Student: The target is bacterial molybdopterin-guanine dinucleotide biosynthesis protein A: MFPRITKVRHIEKYRLELTFTNGEKAELDFRNRIVGRGGVFAPLEDVEFFKQVKVDHEIGTLVWPNEVDFCPDVLYGEATGKPLTVPEMATEGIE

The starting antibody Fv, numbered sequentially along each chain, is: VH: EVQLVQSGAEVKKPGSSVKVSCKASGGTFREYPISWVRQAPGQGLEWMGGISPIYGTTNYAQKFQGRVTITADESTSTAYMELSSLRSEDTAVYYCARGKPGLYPVRPGIISWGQGTLVTVSS VL: NFMLTQPHSVSESPGKTVTISCTRSSGKIGFSFVYWYQQRPGSAPTTVIYRNDERPSGVPDRFSGSIDSSSNSASLTISGLKTEDEADYYCQSLDTSLKTWVFGGGTKLTVL

Modelled complex:
Amino acid sequence: MFPRITKVRHIEKYRLELTFTNGEKAELDFRNRIVGRGGVFAPLEDVEFFKQVKVDHEIGTLVWPNEVDFCPDVLYGEATGKPLTVPEMATEGIE
Amino acid sequence: EVQLVQSGAEVKKPGSSVKVSCKASGGTFREYPISWVRQAPGQGLEWMGGISPIYGTTNYAQKFQGRVTITADESTSTAYMELSSLRSEDTAVYYCARGKPGLYPVRPGIISWGQGTLVTVSS
Amino acid sequence: NFMLTQPHSVSESPGKTVTISCTRSSGKIGFSFVYWYQQRPGSAPTTVIYRNDERPSGVPDRFSGSIDSSSNSASLTISGLKTEDEADYYCQSLDTSLKTWVFGGGTKLTVL
């Protein structure tokens, strides 16, 4: 099973601390993922809206009040610097 | 409201490949994952996989891994599903489907369905 | 993997109420939300229930969804049946461990 997000904590501006199912914690700056993207991402540029992020425990990732989410596998790889390794995905069709 | 318009029906021989397109119109493409679901004649719905257009991130059902490739082209607002090594069992209507906004293609909950594309595999 | 099991068919008279079950084979039904889709003959499916019990805009309030933990199942209930409700109905849930969508086998509703 790929690590999933279990907790999120706002640090400052667009920085979040993420806790994963494997116990790892990492910080990730969301500025370049949000600013200038437009569309459904535009509300996230407001830090007070950005801070309203929550973990959706069904899918194991971040969700904002307008229902925008991020892929937890991408976030894990970016936050920890680790390449995506998928012990469970070897049996789910990426082998 | 976004409309998903798929390419037309195709007749294919066993062993060949098919590539079905799904064009999103009347809305924003890159913000929404696209899933592909098929339905064999007289049968139920079967999820094949999905893509997040922004990242190109894909997830495939294990049954189709190695035979299916899902891609997206933001410049034309079009997603594609290619299924290779076709067999008669692959005869089905193929639907594209669009969920809630975001970047995780596995997130369930379909908002819009394409009209379907019949692919017939026969010798 | 888990499976979602639905009755193959159900029938009921106009004006009456029908319930279509969706039973999860392993793991608890409440681990993931359940979604319901309606497919009329010759048409693409449409969504009638979101996240167990929410109705999308435009879906009549005679459609309702529920979860029963004791039977490990979800239910779609349609009251005040109309002939236009004659369709196939599918439940769907996410297998979070396999990152895959699981559909029920479908239920053909006949309105006599």

Tutor: All structures and outcomes here come from computation, not from experiment.

Student: Should the light T96N mutant bind the target worse than the starting design?

Tutor: No, it is predicted to bind far better, and it becomes the baseline. The threonine hydrogen bonds to target R4 through its backbone. The asparagine instead bonds to the backbone of target E58 and I59 and rests against I59, while heavy Y104 picks up a bond to target R4. An amide side chain seems well suited to this accessible stretch of backbone.

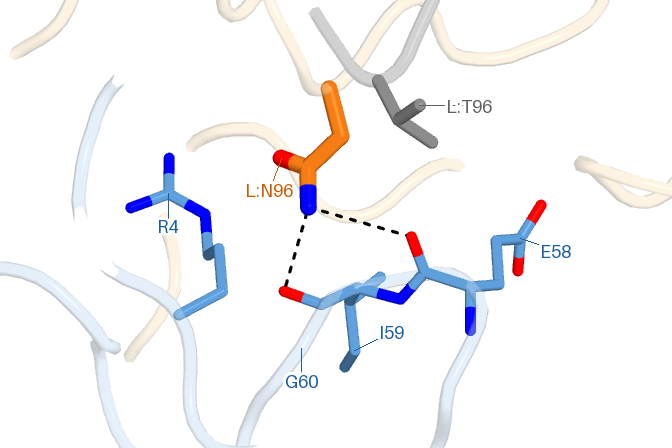
Light T96N is shown near target R4, E58 and I59, with the old side chain gray, the new one orange and the target blue. Each close-up shows one of several predicted models, with close polar atoms joined by dashes; the text follows the consensus of the predictions, so the two can differ.

Student: What happens to binding when the antibody carries heavy G102D?

Tutor: Predicted binding deteriorates sharply. The glycine only grazes target D69, and the mutant has no reliable pose to inspect. Plausibly there is little room for a side chain, especially an acid beside target E67 and D69.

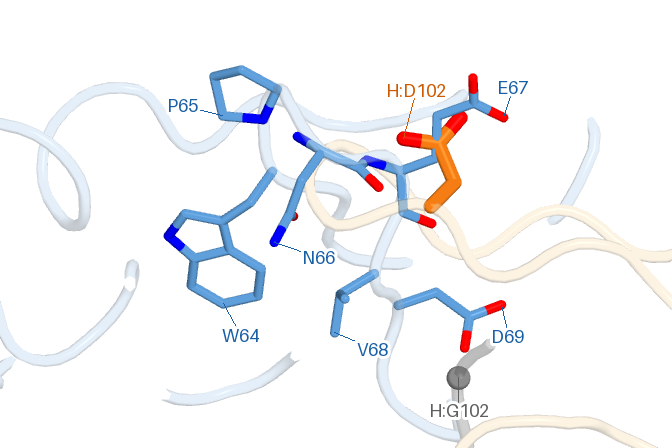
Heavy G102D is laid onto the baseline's pose near target E67, V68 and D69.

Student: Would heavy R107L help or hurt the interaction?

Tutor: It is expected to hurt badly. The arginine forms a salt bridge with target D69, bonds to the backbone of E67 and lies against I59 and D69. The mutant cannot be placed with confidence, but leucine can supply neither the charge nor the side-chain hydrogen bond.

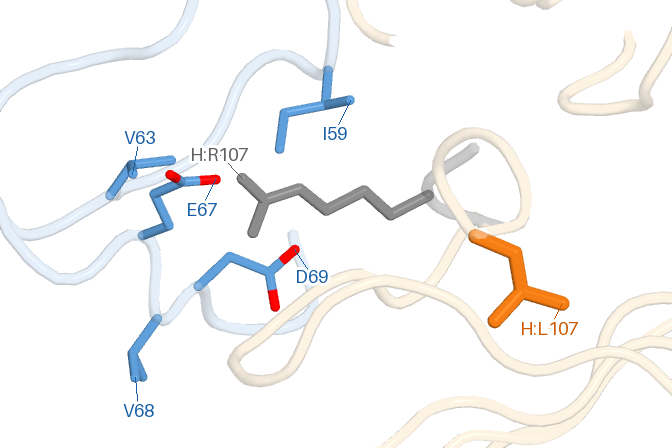
Heavy R107L is laid onto the baseline's pose beside target I59, E67 and D69.

Student: Should heavy Y104V bind worse than the baseline?

Tutor: Yes, far worse in the prediction. The tyrosine spans target I59, C71 and P72, hydrogen bonds to R4, and bonds to D69 through its backbone. No dependable pose emerges for valine, which is probably too short to cover that surface.

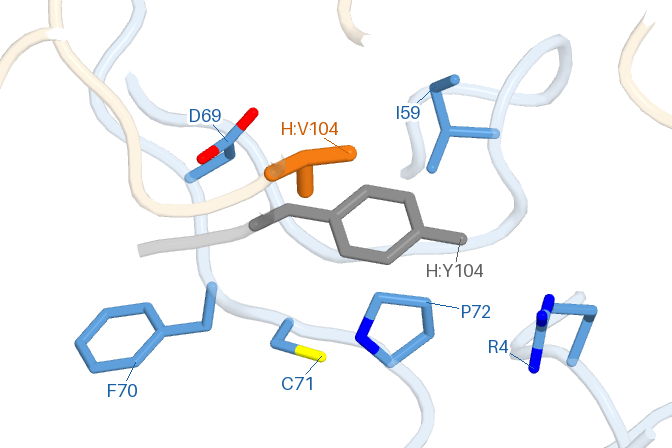
Heavy Y104V is shown among target R4, I59, D69, C71 and P72.

Student: What happens with heavy P105D + light N96H?

Tutor: Modelled binding falls steeply. The proline just brushes target C71, while the asparagine bonds to the backbone of target E58 and I59. Freeing the loop, adding an acid near target D69 or disturbing those bonds could each be costly, but with two swaps and no trustworthy pose, the cause stays open.

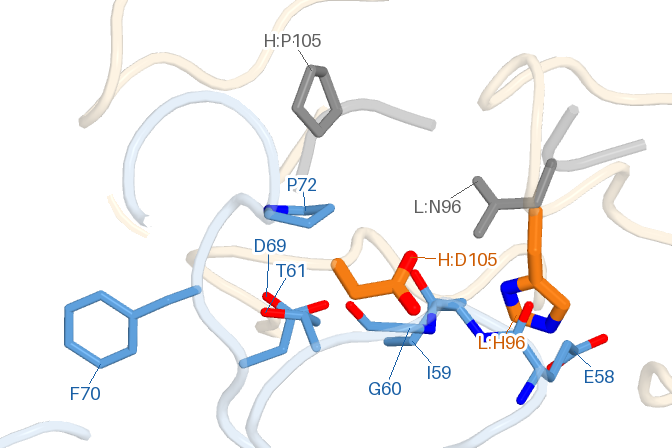
Heavy P105D + light N96H is laid onto the baseline's pose near target E58, I59, D69 and P72.

Student: Does heavy T57Y help or hurt?

Tutor: It is predicted to help, and it joins light T96N in the baseline. Threonine scarcely reaches target C71 and V74, whereas tyrosine settles against both and against target M89. The larger ring appears to cover a hydrophobic patch that threonine leaves mostly open.

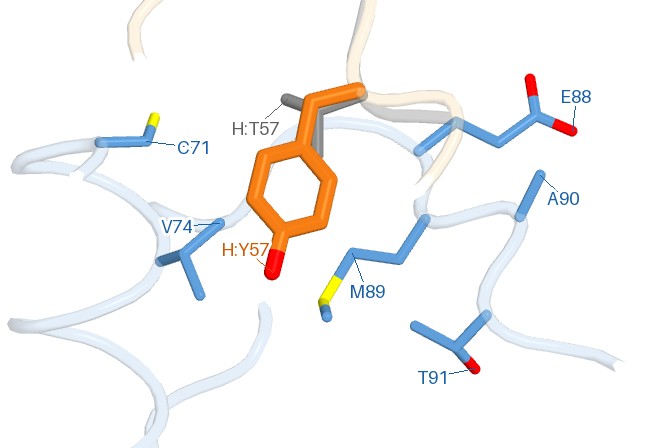
Heavy T57Y is shown beside target C71, V74 and M89.

Student: Should we expect weaker binding from heavy Y104V + light F31Y?

Tutor: Yes, predicted binding is much weaker. Valine touches target I59 and D69 but gives up the tyrosine's contacts with R4, C71 and P72. The pose shifts, and heavy L103 loses its backbone-to-backbone bond with target D69. Either ring at light 31 only skims target E58. Since heavy Y104V also fares badly alone, it is the likelier cause.

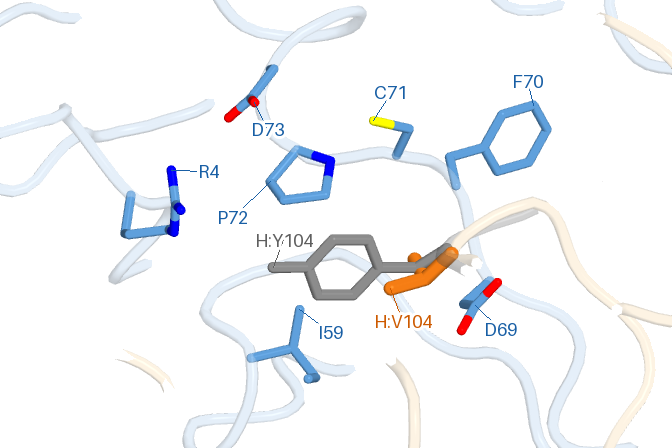
Heavy Y104V is shown with target R4, I59, D69, C71 and P72.

Student: How does binding respond to light F33P?

Tutor: It is predicted to deteriorate. Both residues lean on target E58, but only phenylalanine also hydrogen bonds to it through the backbone. Proline has no backbone NH to donate, which probably explains the loss.

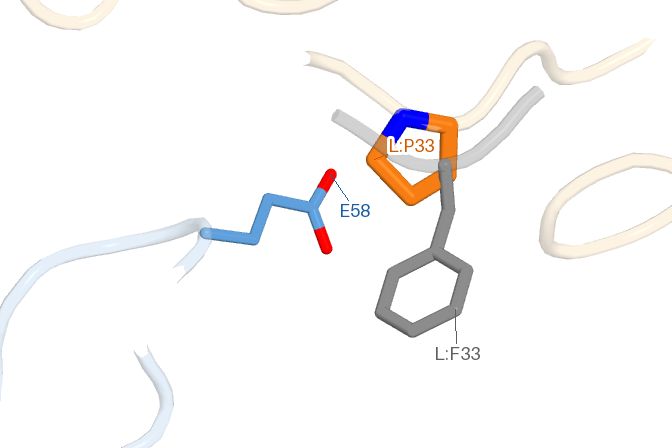
Light F33P is shown next to target E58.

Student: Would light F31P help or hurt?

Tutor: Help, according to the prediction, so the baseline takes it on. Neither residue makes much contact with target E58, but light Y35 and light L94 now close against that glutamate. The benefit looks indirect, perhaps because proline holds the loop in a favorable shape.

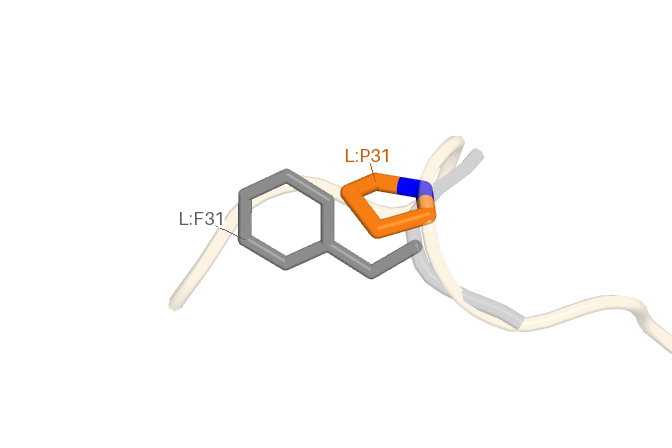
Light F31P is shown with no target residue close enough to be drawn.

Student: Is heavy G102Y likely to bind worse than the baseline?

Tutor: Yes, it is computed to bind far worse. Unlike glycine, tyrosine hydrogen bonds to target E67 and presses on E67 and D69. However, heavy L103, Y104 and R107 each lose a hydrogen bond, to target D69, R4 and E67 respectively. A new salt bridge from heavy R107 to target D56 apparently cannot compensate. Together with the aspartate mutant, this suggests the loop needs glycine's small size or flexibility.

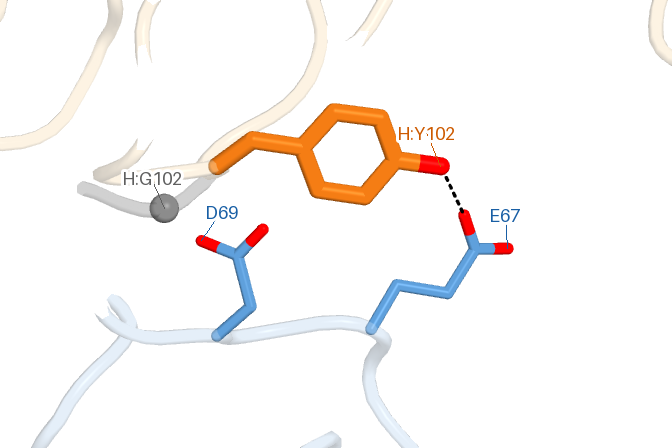
Heavy G102Y is shown beside target E67 and D69.

Student: What happens when the antibody carries light S97N?

Tutor: Predicted binding stays about level, and the baseline keeps serine. Serine lies at the fringe of target M1 and F2, while asparagine sits against M1. That gain may be offset as heavy Y57 loses contact with target V74, and light Y35 with target E58.

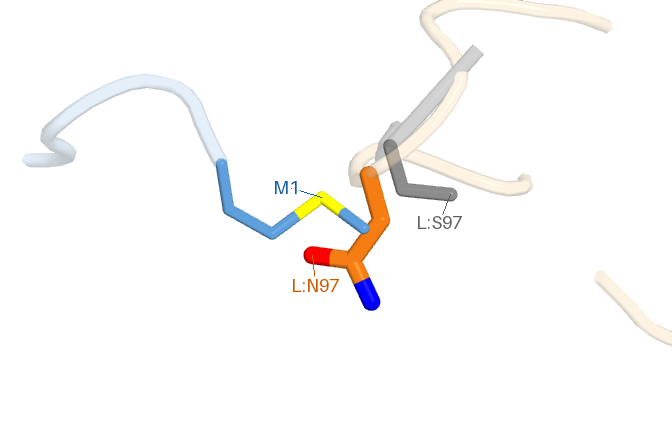
Light S97N is shown next to target M1.

Student: Would heavy G56R + heavy T58I help or hurt?

Tutor: The pair is expected to hurt. The glycine has no lasting contact, and the threonine hardly meets target E88. Arginine now reaches target I94 and isoleucine target A90, while light Y35 comes away from target E58. These contacts do not clearly explain the decline, and neither swap can be singled out.

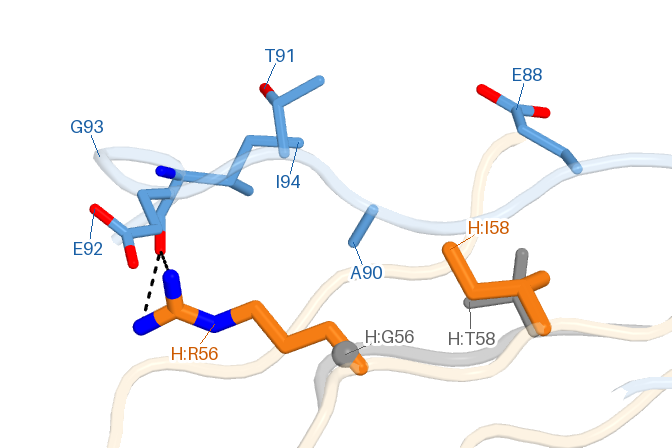
Heavy G56R + heavy T58I is shown near target E88, A90 and I94.

Student: Should the heavy E31P mutant bind less well than the baseline?

Tutor: Yes, far less well, by the prediction. Glutamate lies along target G39 and V40 and bonds to the backbone of V40, whereas proline only touches V40. Light Y35, L94 and N96 also lose contacts with target E58, so removing this anchor may unsettle the wider interface.

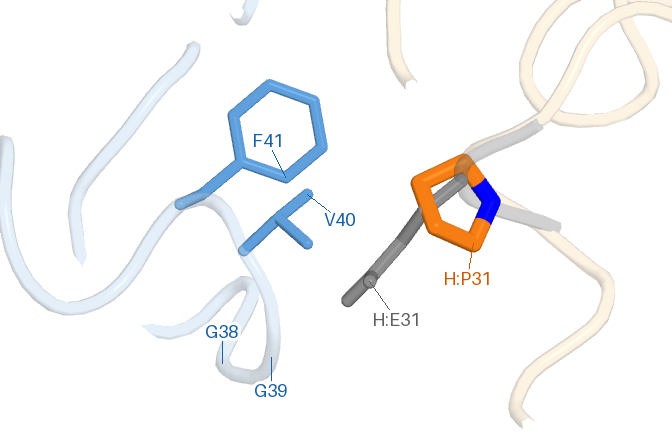
Heavy E31P is shown beside target G39, V40 and F41.

Student: What does heavy Y55I + heavy G56Y do to binding?

Tutor: Modelled binding improves, and both swaps enter the baseline. Heavy Y55 by now only brushes target R37, while isoleucine fits against target C71 and E95. Heavy 56 has no stable contact either way. Heavy R30 also stops sitting close to the like charge of target R37, though heavy Y57 loses target V74. Better packing and less repulsion could explain the gain, but neither swap is tested alone.

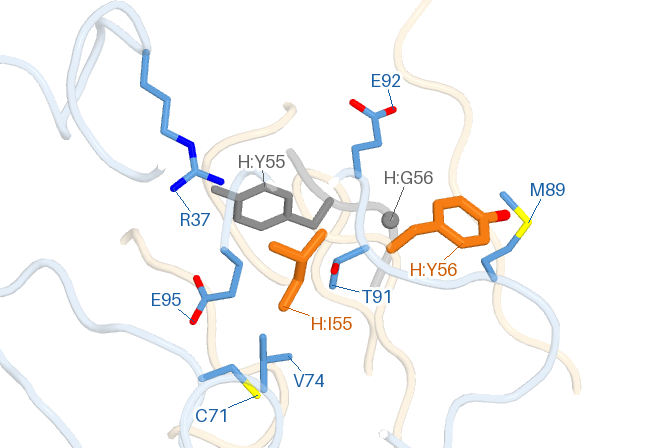
Heavy Y55I + heavy G56Y is shown near target R37, C71, V74 and E95.

Student: Does heavy T58V + heavy Y104A help or hurt?

Tutor: It is predicted to hurt greatly. Heavy 58 goes from no lasting contact to a faint one with target E88. Alanine keeps the backbone bond to target D69 but loses the tyrosine's contacts with R4, I59, C71 and P72, and light R51 loses its salt bridge to target D56. The missing ring is the likely cause, as with valine, although this pair does not isolate it.

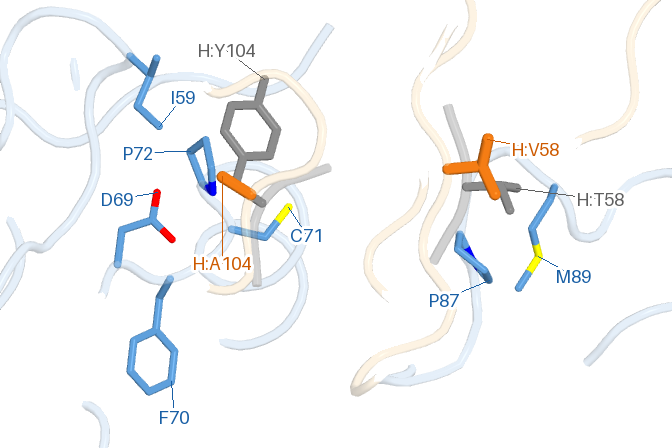
Heavy T58V + heavy Y104A is shown with target I59, D69, C71 and P72.

Student: Should heavy P108R bind worse than the baseline?

Tutor: Yes, much worse in the prediction. Proline rests against target E58, and although arginine might seem a natural partner for that acid, the mutant yields no convincing pose. Its bulk, or the loss of proline's rigidity, may disrupt the loop.

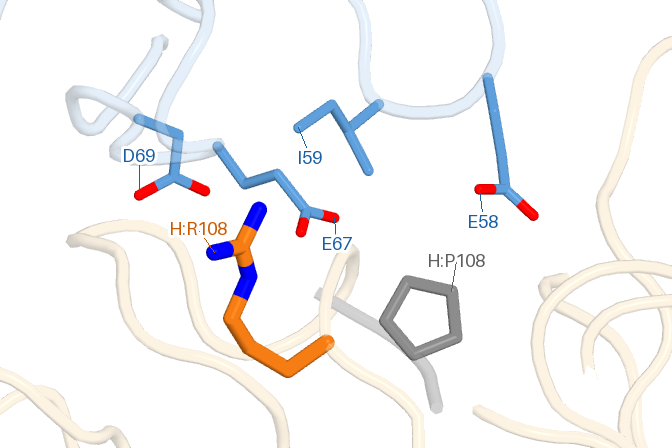
Heavy P108R is laid onto the baseline's pose near target E58, I59, E67 and D69.

Student: Which design ranks highest overall?

Tutor: The one carrying light T96N + light F31P + heavy T57Y + heavy Y55I + heavy G56Y. It is predicted to bind far better than the start, with a confidently modelled interface.

Its sequence is: VH: EVQLVQSGAEVKKPGSSVKVSCKASGGTFREYPISWVRQAPGQGLEWMGGISPIIYYTNYAQKFQGRVTITADESTSTAYMELSSLRSEDTAVYYCARGKPGLYPVRPGIISWGQGTLVTVSS VL: NFMLTQPHSVSESPGKTVTISCTRSSGKIGPSFVYWYQQRPGSAPTTVIYRNDERPSGVPDRFSGSIDSSSNSASLTISGLKTEDEADYYCQSLDNSLKTWVFGGGTKLTVL

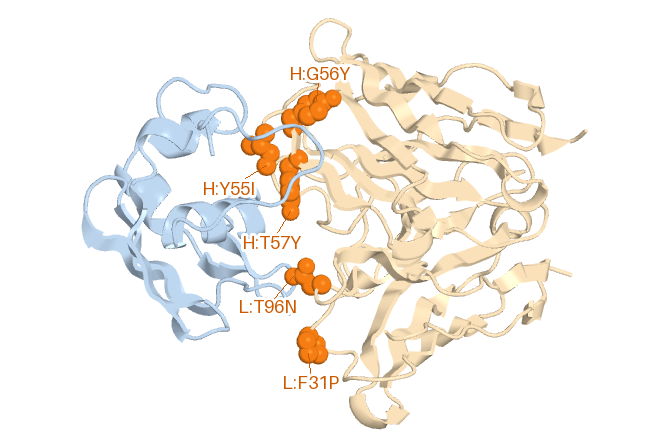
The whole final complex is shown with the target pale blue, the antibody pale orange and the side chains that differ from the start as orange spheres.

Student: So what does this target want from a binder?

Tutor: The predictions favor a heavy CDR3 fitted closely around target D69. That means arginine at heavy 107 for the salt bridge, a large ring able to hydrogen bond at heavy 104, glycine at heavy 102 and proline at heavy 108. Heavy L103 covers target F41 and F70, and heavy K100 pairs with target E67, though neither is varied here.

Around target E58 and I59, they favor an amide at light 96, a free backbone NH at light 33 and proline at light 31, with light R51 pairing with target D56 and E58. Near target C71, they favor tyrosine at heavy 57, and isoleucine at heavy 55 together with tyrosine at heavy 56. Heavy E31 supplies a hydrogen bond to the backbone of target V40.

They argue against shrinking heavy 104, removing the charge at heavy 107, crowding heavy 102, or putting proline where it costs a hydrogen bond. Extra contacts seem to be a poor trade when they displace the ones that already carry the interface.